Biochemist: The target is the toxin HigB-1: MIKTFSDKSTKEFWDTGKSQRMPPANLRKASKKKLAMLNSATRLEDLRIPRGNRLEELHHDRRGQHSIAINDQFRVCFVWRDGDAYDVEITDYH
The starting design is a 65-residue minibinder: SLIPAAQREAYLQLLLAFADDPDLLRWIRAMLREKFSGPGSRRQFRRLMRRFEREDRRQRRAAAQ

Folding the sequences together gives this model.
């Protein structure tokens, strides 16, 4: 389940369904779907499917994080620990 | 064993988020069915699916008016 956010905009969007900048308004539905998948996962492997998630372990300055894709440009980044997601953030990743 | 209430609520929100995507919804339902395969959890799955269908119908009726 999602336990914490590293970003106020992502938290507000998850709590209310509204966003000012992040996610962009045209991506609200897709972003909600990806956050719902993250919140429902009990194992990291649950996020490998569907393949469009493109589950990825991140490196360098994001070492210890994973991401799933919202689209080709935006991703949900998170730390996975003990069956839960921490420091959840929608980020522009191009 | 039984799926906790918080997790069942998370599954309901997942189903509702994908209600507009029949192909992924079928896959999600199959995946959830497997998570409810423990002793005593089959009734929880049936109840979850009834809750989802009721809420989905409510939301579709509201959108049509």
Where do they meet?

Structural biologist: Every structure and binding outcome here comes from computation, with nothing measured. The binder's first helix lies along a target helix bearing Lys33, Ala36, Met37 and Ser40. Binder Asp20, in the following loop, pairs with target Lys29 and Lys33, while the second helix reaches target Asp46, Ile49 and Pro50.

Biochemist: The first step is Phe18Gln, in the binder's first helix, where the ring rests against target Lys33 and Met37. What happens?

Structural biologist: It is predicted to diminish binding sharply, and no reliable pose emerges. A polar amide probably cannot replace the ring against methionine and lysine's hydrocarbon stem.

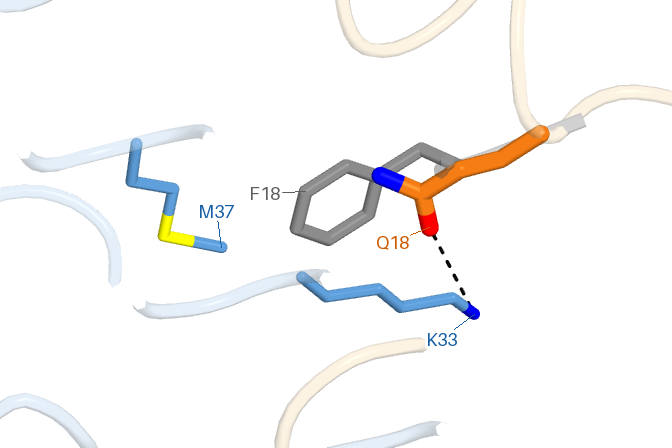
Phe18Gln beside target Lys33 and Met37, with the old side chain gray, the new one orange and target residues blue. In every panel, a dashed line is a polar contact in that particular model; some don't hold up in repeat predictions, and the text doesn't count them.

Biochemist: And Phe18His, which puts a different ring beside those two residues?

Structural biologist: Predicted binding is again greatly diminished, with the binder's placement uncertain. Histidine is fairly polar, suggesting that a ring alone is insufficient.

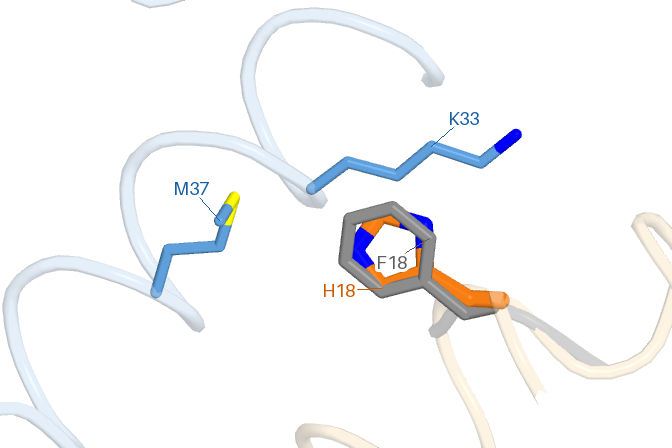
Phe18His overlaid on the earlier pose, with target Lys33 and Met37.

Biochemist: Binder Leu14, a turn earlier, touches target Ala36, Met37 and Ser40. What about Leu14Arg?

Structural biologist: That is predicted to diminish binding. The binder sits differently, and arginine keeps only the Ser40 contact. Its charge likely suits the nonpolar Ala36 and Met37 poorly. The start remains the working design.

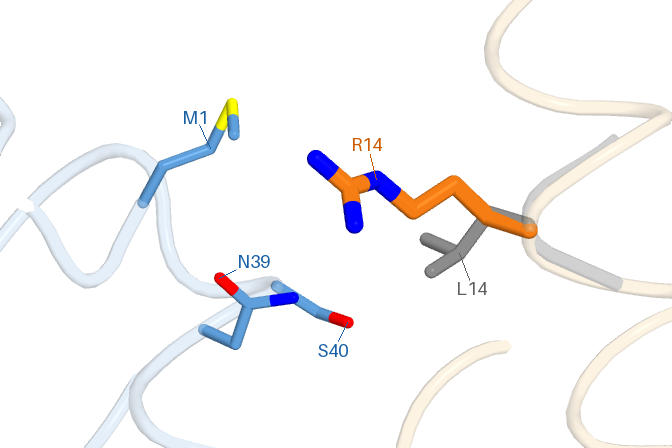
Leu14Arg with target Met1, Asn39 and Ser40, the old binder overlaid on the new pose.

Biochemist: In the same helix, Gln7 hydrogen-bonds to the backbone of target Ser40. How does Gln7Leu fare?

Structural biologist: It is predicted to boost binding and enters the working design. Leucine lies against target Thr42, in a loop, although binder Leu14 loses touch with Ser40. Nonpolar packing may be worth more here than a hydrogen bond that water can also supply.

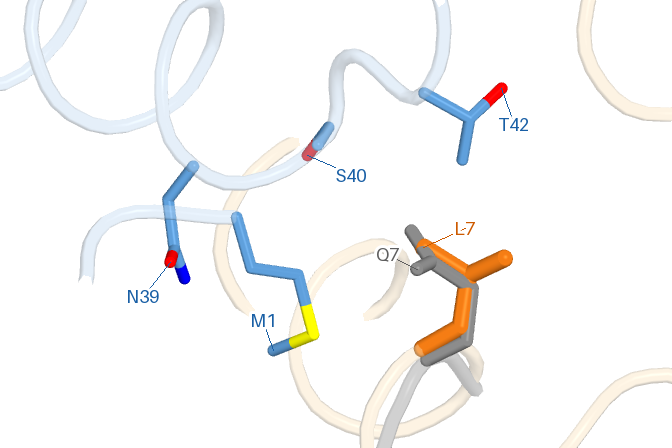
Gln7Leu with target Met1, Asn39, Ser40 and Thr42.

Biochemist: Binder Ala10 touches target Asn39, and its backbone hydrogen-bonds to Ser40. What does Ala10Thr do?

Structural biologist: Modelled binding diminishes steeply, leaving no dependable pose. With the backbone so close to the target, there is probably no room for a branched side chain.

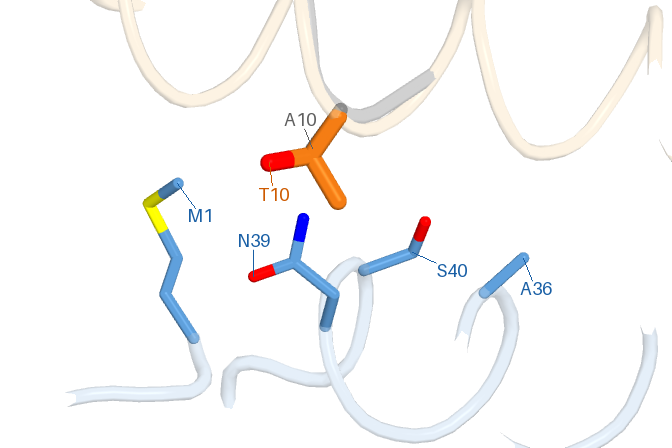
Ala10Thr overlaid on the earlier pose, with target Met1, Ala36, Asn39 and Ser40.

Biochemist: And Gln13Ile, at a first-helix residue that only grazes target Ala36?

Structural biologist: It is predicted to diminish binding greatly. Isoleucine finds no lasting contact and the pose shifts: binder Ala17 trades target Lys33 for Lys32, Phe18 trades Met37 for Lys29, and Ala6 leaves Met1. The old glutamine's light contact doesn't explain why.

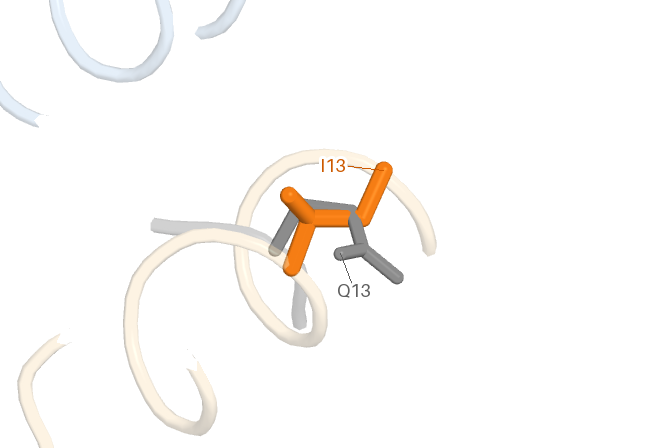
Gln13Ile, with no target residue close enough to draw.

Biochemist: Binder Leu14 now rests on target Ala36 and Met37. What about Leu14Pro?

Structural biologist: Binding is heavily diminished in the prediction, with no trustworthy placement. Proline lacks a backbone amide hydrogen and likely distorts this helix.

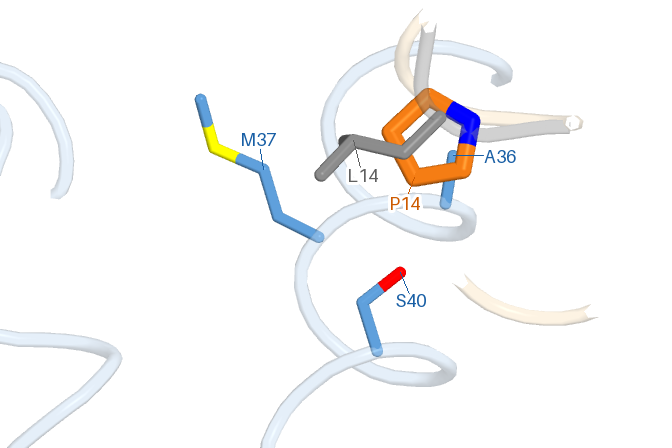
Leu14Pro overlaid on the earlier pose, with target Ala36, Met37 and Ser40.

Biochemist: Further along that helix, Ala17 meets target Lys33. How does Ala17Tyr compare?

Structural biologist: It strongly diminishes predicted binding. Tyrosine contacts target Lys32 in a shifted pose. Binder Asp21 gains a salt bridge to Lys33, but Ala10 loses target Asn39 and Ser40, and Ala6 loses Met1. The bulky ring may lever the helix out of place.

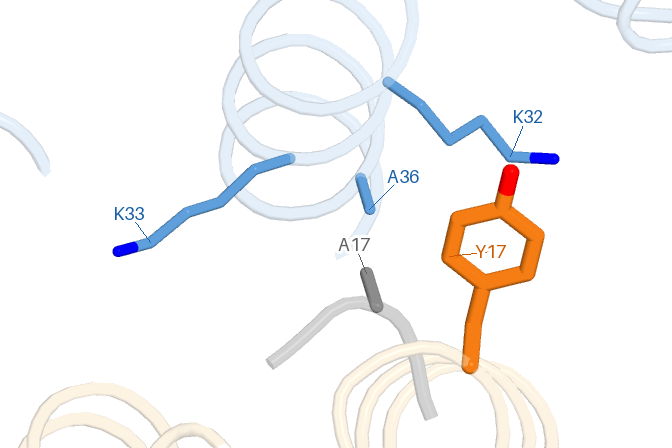
Ala17Tyr with target Lys32, Lys33 and Ala36.

Biochemist: What of Tyr11Ala, where the first helix sets a ring against target Ser40?

Structural biologist: Computed binding is much diminished, and the pose is unresolved. Alanine is presumably too small to cover the same surface.

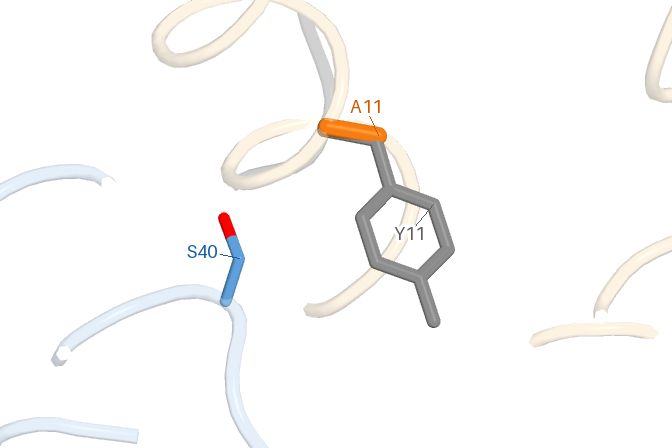
Tyr11Ala overlaid on the earlier pose, with target Ser40.

Biochemist: Back to binder Phe18, against target Lys33 and Met37. What does Phe18Glu give?

Structural biologist: It is predicted to diminish binding severely. No convincing pose forms, despite the lysines nearby. As with glutamine and histidine, polarity seems unwelcome here.

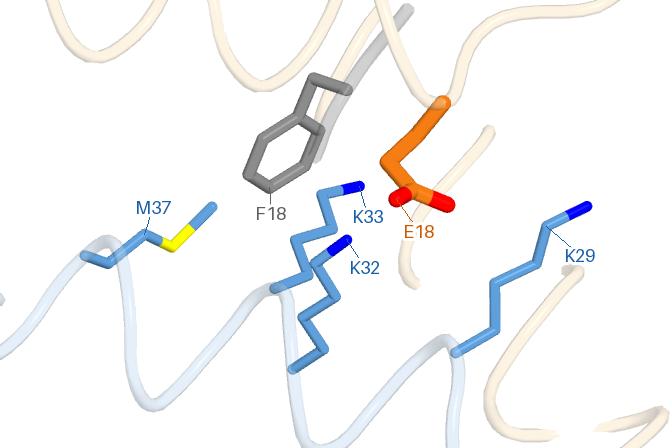
Phe18Glu with target Lys29, Lys32, Lys33 and Met37.

Biochemist: And Leu14Arg with Leu7 now present, replacing the leucine on target Ala36 and Met37?

Structural biologist: Against this working design, predicted binding diminishes sharply. Arginine touches and hydrogen-bonds to target Ser40 in a different pose, which apparently cannot repay the lost nonpolar packing. Only Gln7Leu is carried forward so far.

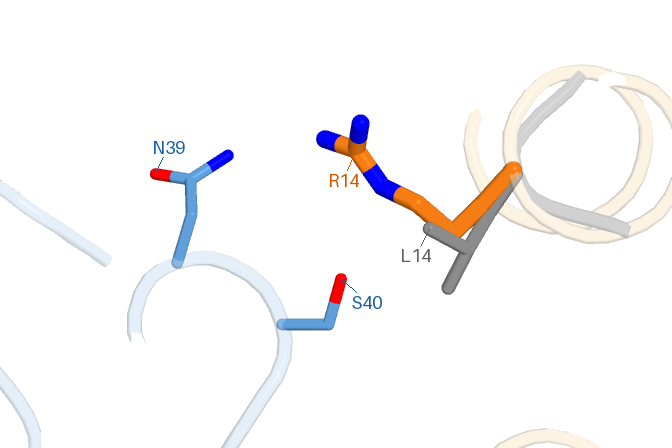
Leu14Arg with target Asn39 and Ser40, the old binder overlaid on the new pose.

Biochemist: In the binder's second helix, Trp27 leans on target Ile49. What about Trp27Gln?

Structural biologist: This substitution is predicted to boost binding, and it is kept. Glutamine only brushes Ile49, but binder Leu24 recovers its starting contact with target Pro50. Removing the large ring may let the helix settle against that loop.

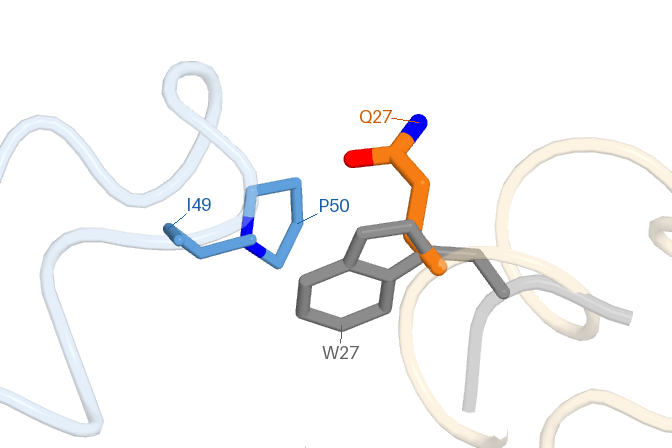
Trp27Gln with target Ile49 and Pro50.

Biochemist: How does Phe18Val fare, replacing the ring on target Lys33 and Met37?

Structural biologist: It boosts predicted binding and joins the working design. Valine keeps the Lys33 contact and binder Leu24 now reaches Met37, though Asp20 loses its salt bridge to target Lys29. Taken with the three polar variants, this suggests the position needs nonpolar character more than size.

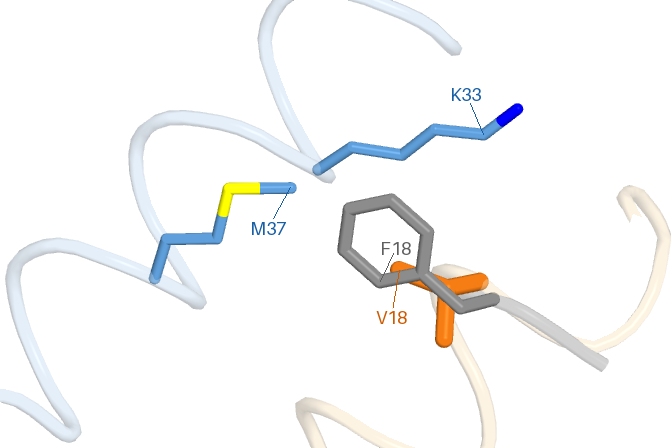
Phe18Val with target Lys33 and Met37.

Biochemist: Next is Leu14Trp, again at the contact with target Ala36 and Met37. What follows?

Structural biologist: Binding is expected to diminish greatly, and the binder has no clear placement. Tryptophan is hydrophobic but probably too large for the space leucine fills.

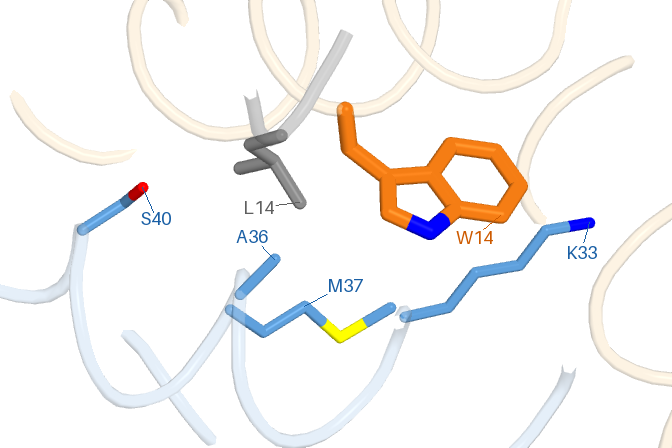
Leu14Trp with target Lys33, Ala36, Met37 and Ser40.

Biochemist: And Tyr11Gln, at the ring lying on target Ser40?

Structural biologist: That step diminishes modelled binding by a wide margin. The binder adopts another pose, with glutamine against target Ile49. Since alanine also fares poorly, tyrosine's broad surface may help orient the helix.

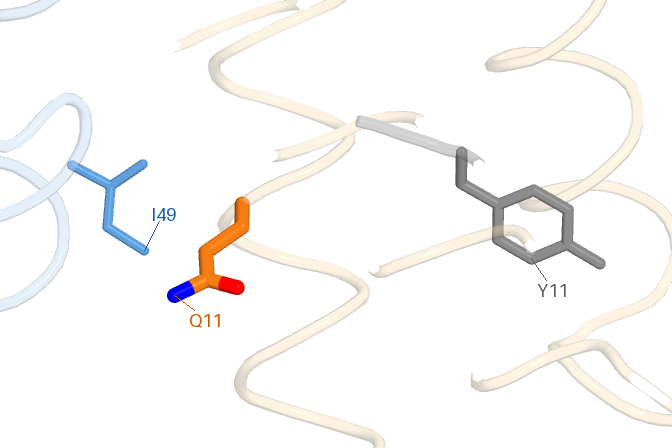
Tyr11Gln with target Ile49, the old binder overlaid on the new pose.

Biochemist: Binder Gln27 now skims target Ile49 and Pro50. What does Gln27Glu do?

Structural biologist: Predicted binding is essentially unchanged, so glutamine stays. Glutamate makes fuller contact with both residues, but these similarly sized side chains seem to serve equally, charged or not.

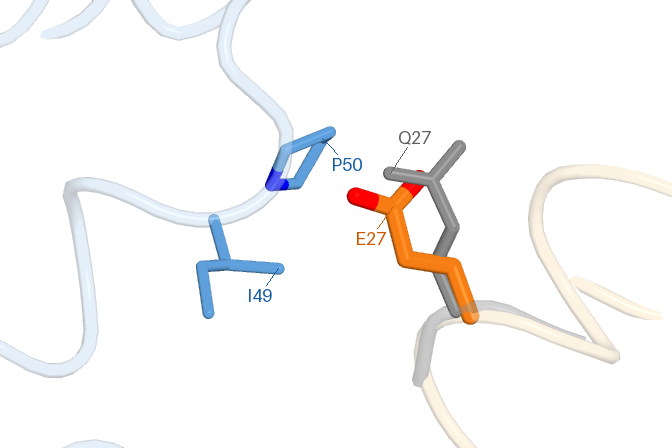
Gln27Glu with target Ile49 and Pro50.

Biochemist: The binder's loop residue Asp20 has a salt bridge to target Lys33. What about Asp20Leu?

Structural biologist: It is predicted to diminish binding drastically, with no credible pose. Leucine cannot pair with lysine's charge, which likely matters, and aspartate may also help shape the loop.

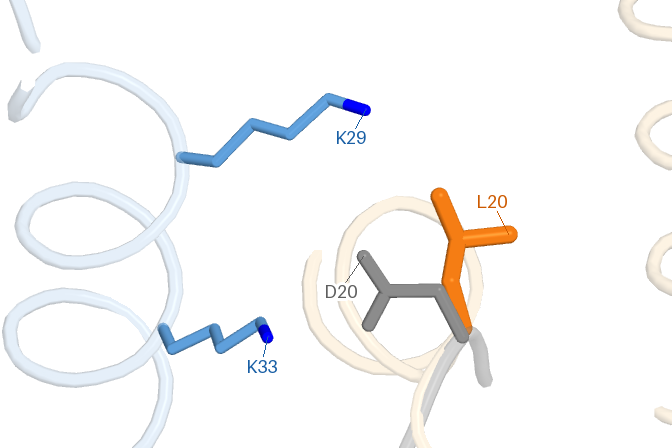
Asp20Leu overlaid on the earlier pose, with target Lys29 and Lys33.

Biochemist: And Gln44Leu, in the binder's third helix, where glutamine has no persistent target contact?

Structural biologist: Computed binding stays about level. Leucine makes no regular contact either, presumably because the position lies outside the interface. The working design keeps glutamine.

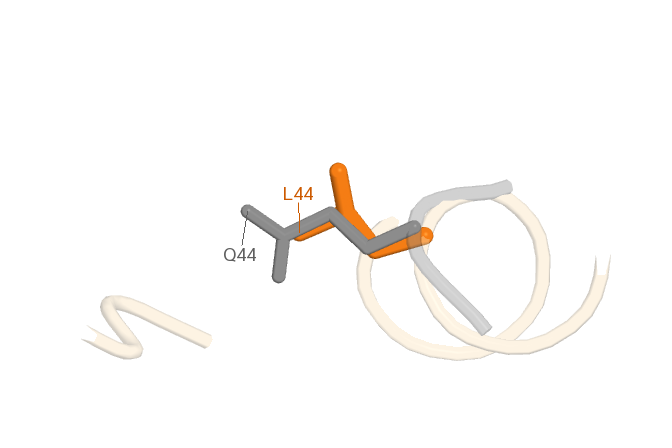
Gln44Leu, with no target residue close enough to draw.

Biochemist: Which design comes out best overall?

Structural biologist: The one carrying Gln7Leu, Phe18Val and Trp27Gln. Together they are predicted to boost binding greatly over the start, with a confidently modelled interface. Its sequence is: SLIPAALREAYLQLLLAVADDPDLLRQIRAMLREKFSGPGSRRQFRRLMRRFEREDRRQRRAAAQ

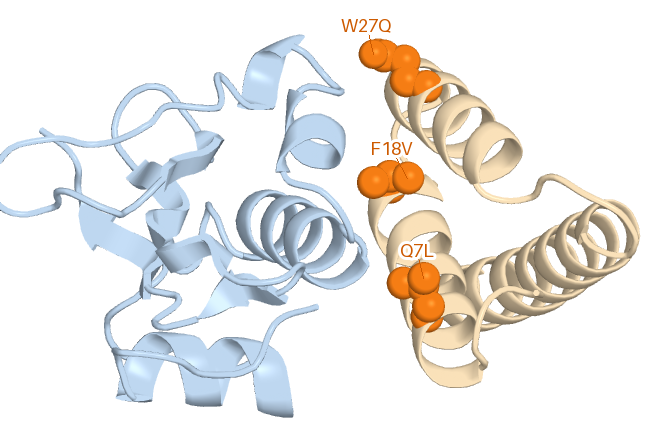
The whole final complex, with the target pale blue, the binder pale orange and side chains that differ from the start as orange spheres.

Biochemist: So what does this target want from a binder?

Structural biologist: The predictions favor a closely fitted, largely nonpolar face on the first helix. That means leucine at position 7 against target Ser40 and Thr42, tyrosine at 11 over Ser40, leucine at 14 on Ala36 and Met37, and a compact hydrophobic residue such as valine at 18 beside Lys33. Alanine suits positions 10 and 17, where space appears tight.

Around that face, the favored design pairs binder Asp20 with target Lys33, sets binder Leu24 against target Met37 and Pro50, and links binder Lys35 to target Thr42 and Asp46, though no substitution tests positions 24 or 35. At binder position 27, glutamine or glutamate is preferable to tryptophan.

The predictions argue against enlarging the binder's Ala10 or Ala17, shrinking Tyr11, placing isoleucine at 13, putting arginine, proline or tryptophan at 14, making 18 polar, or exchanging the acid at 20 for a nonpolar side chain.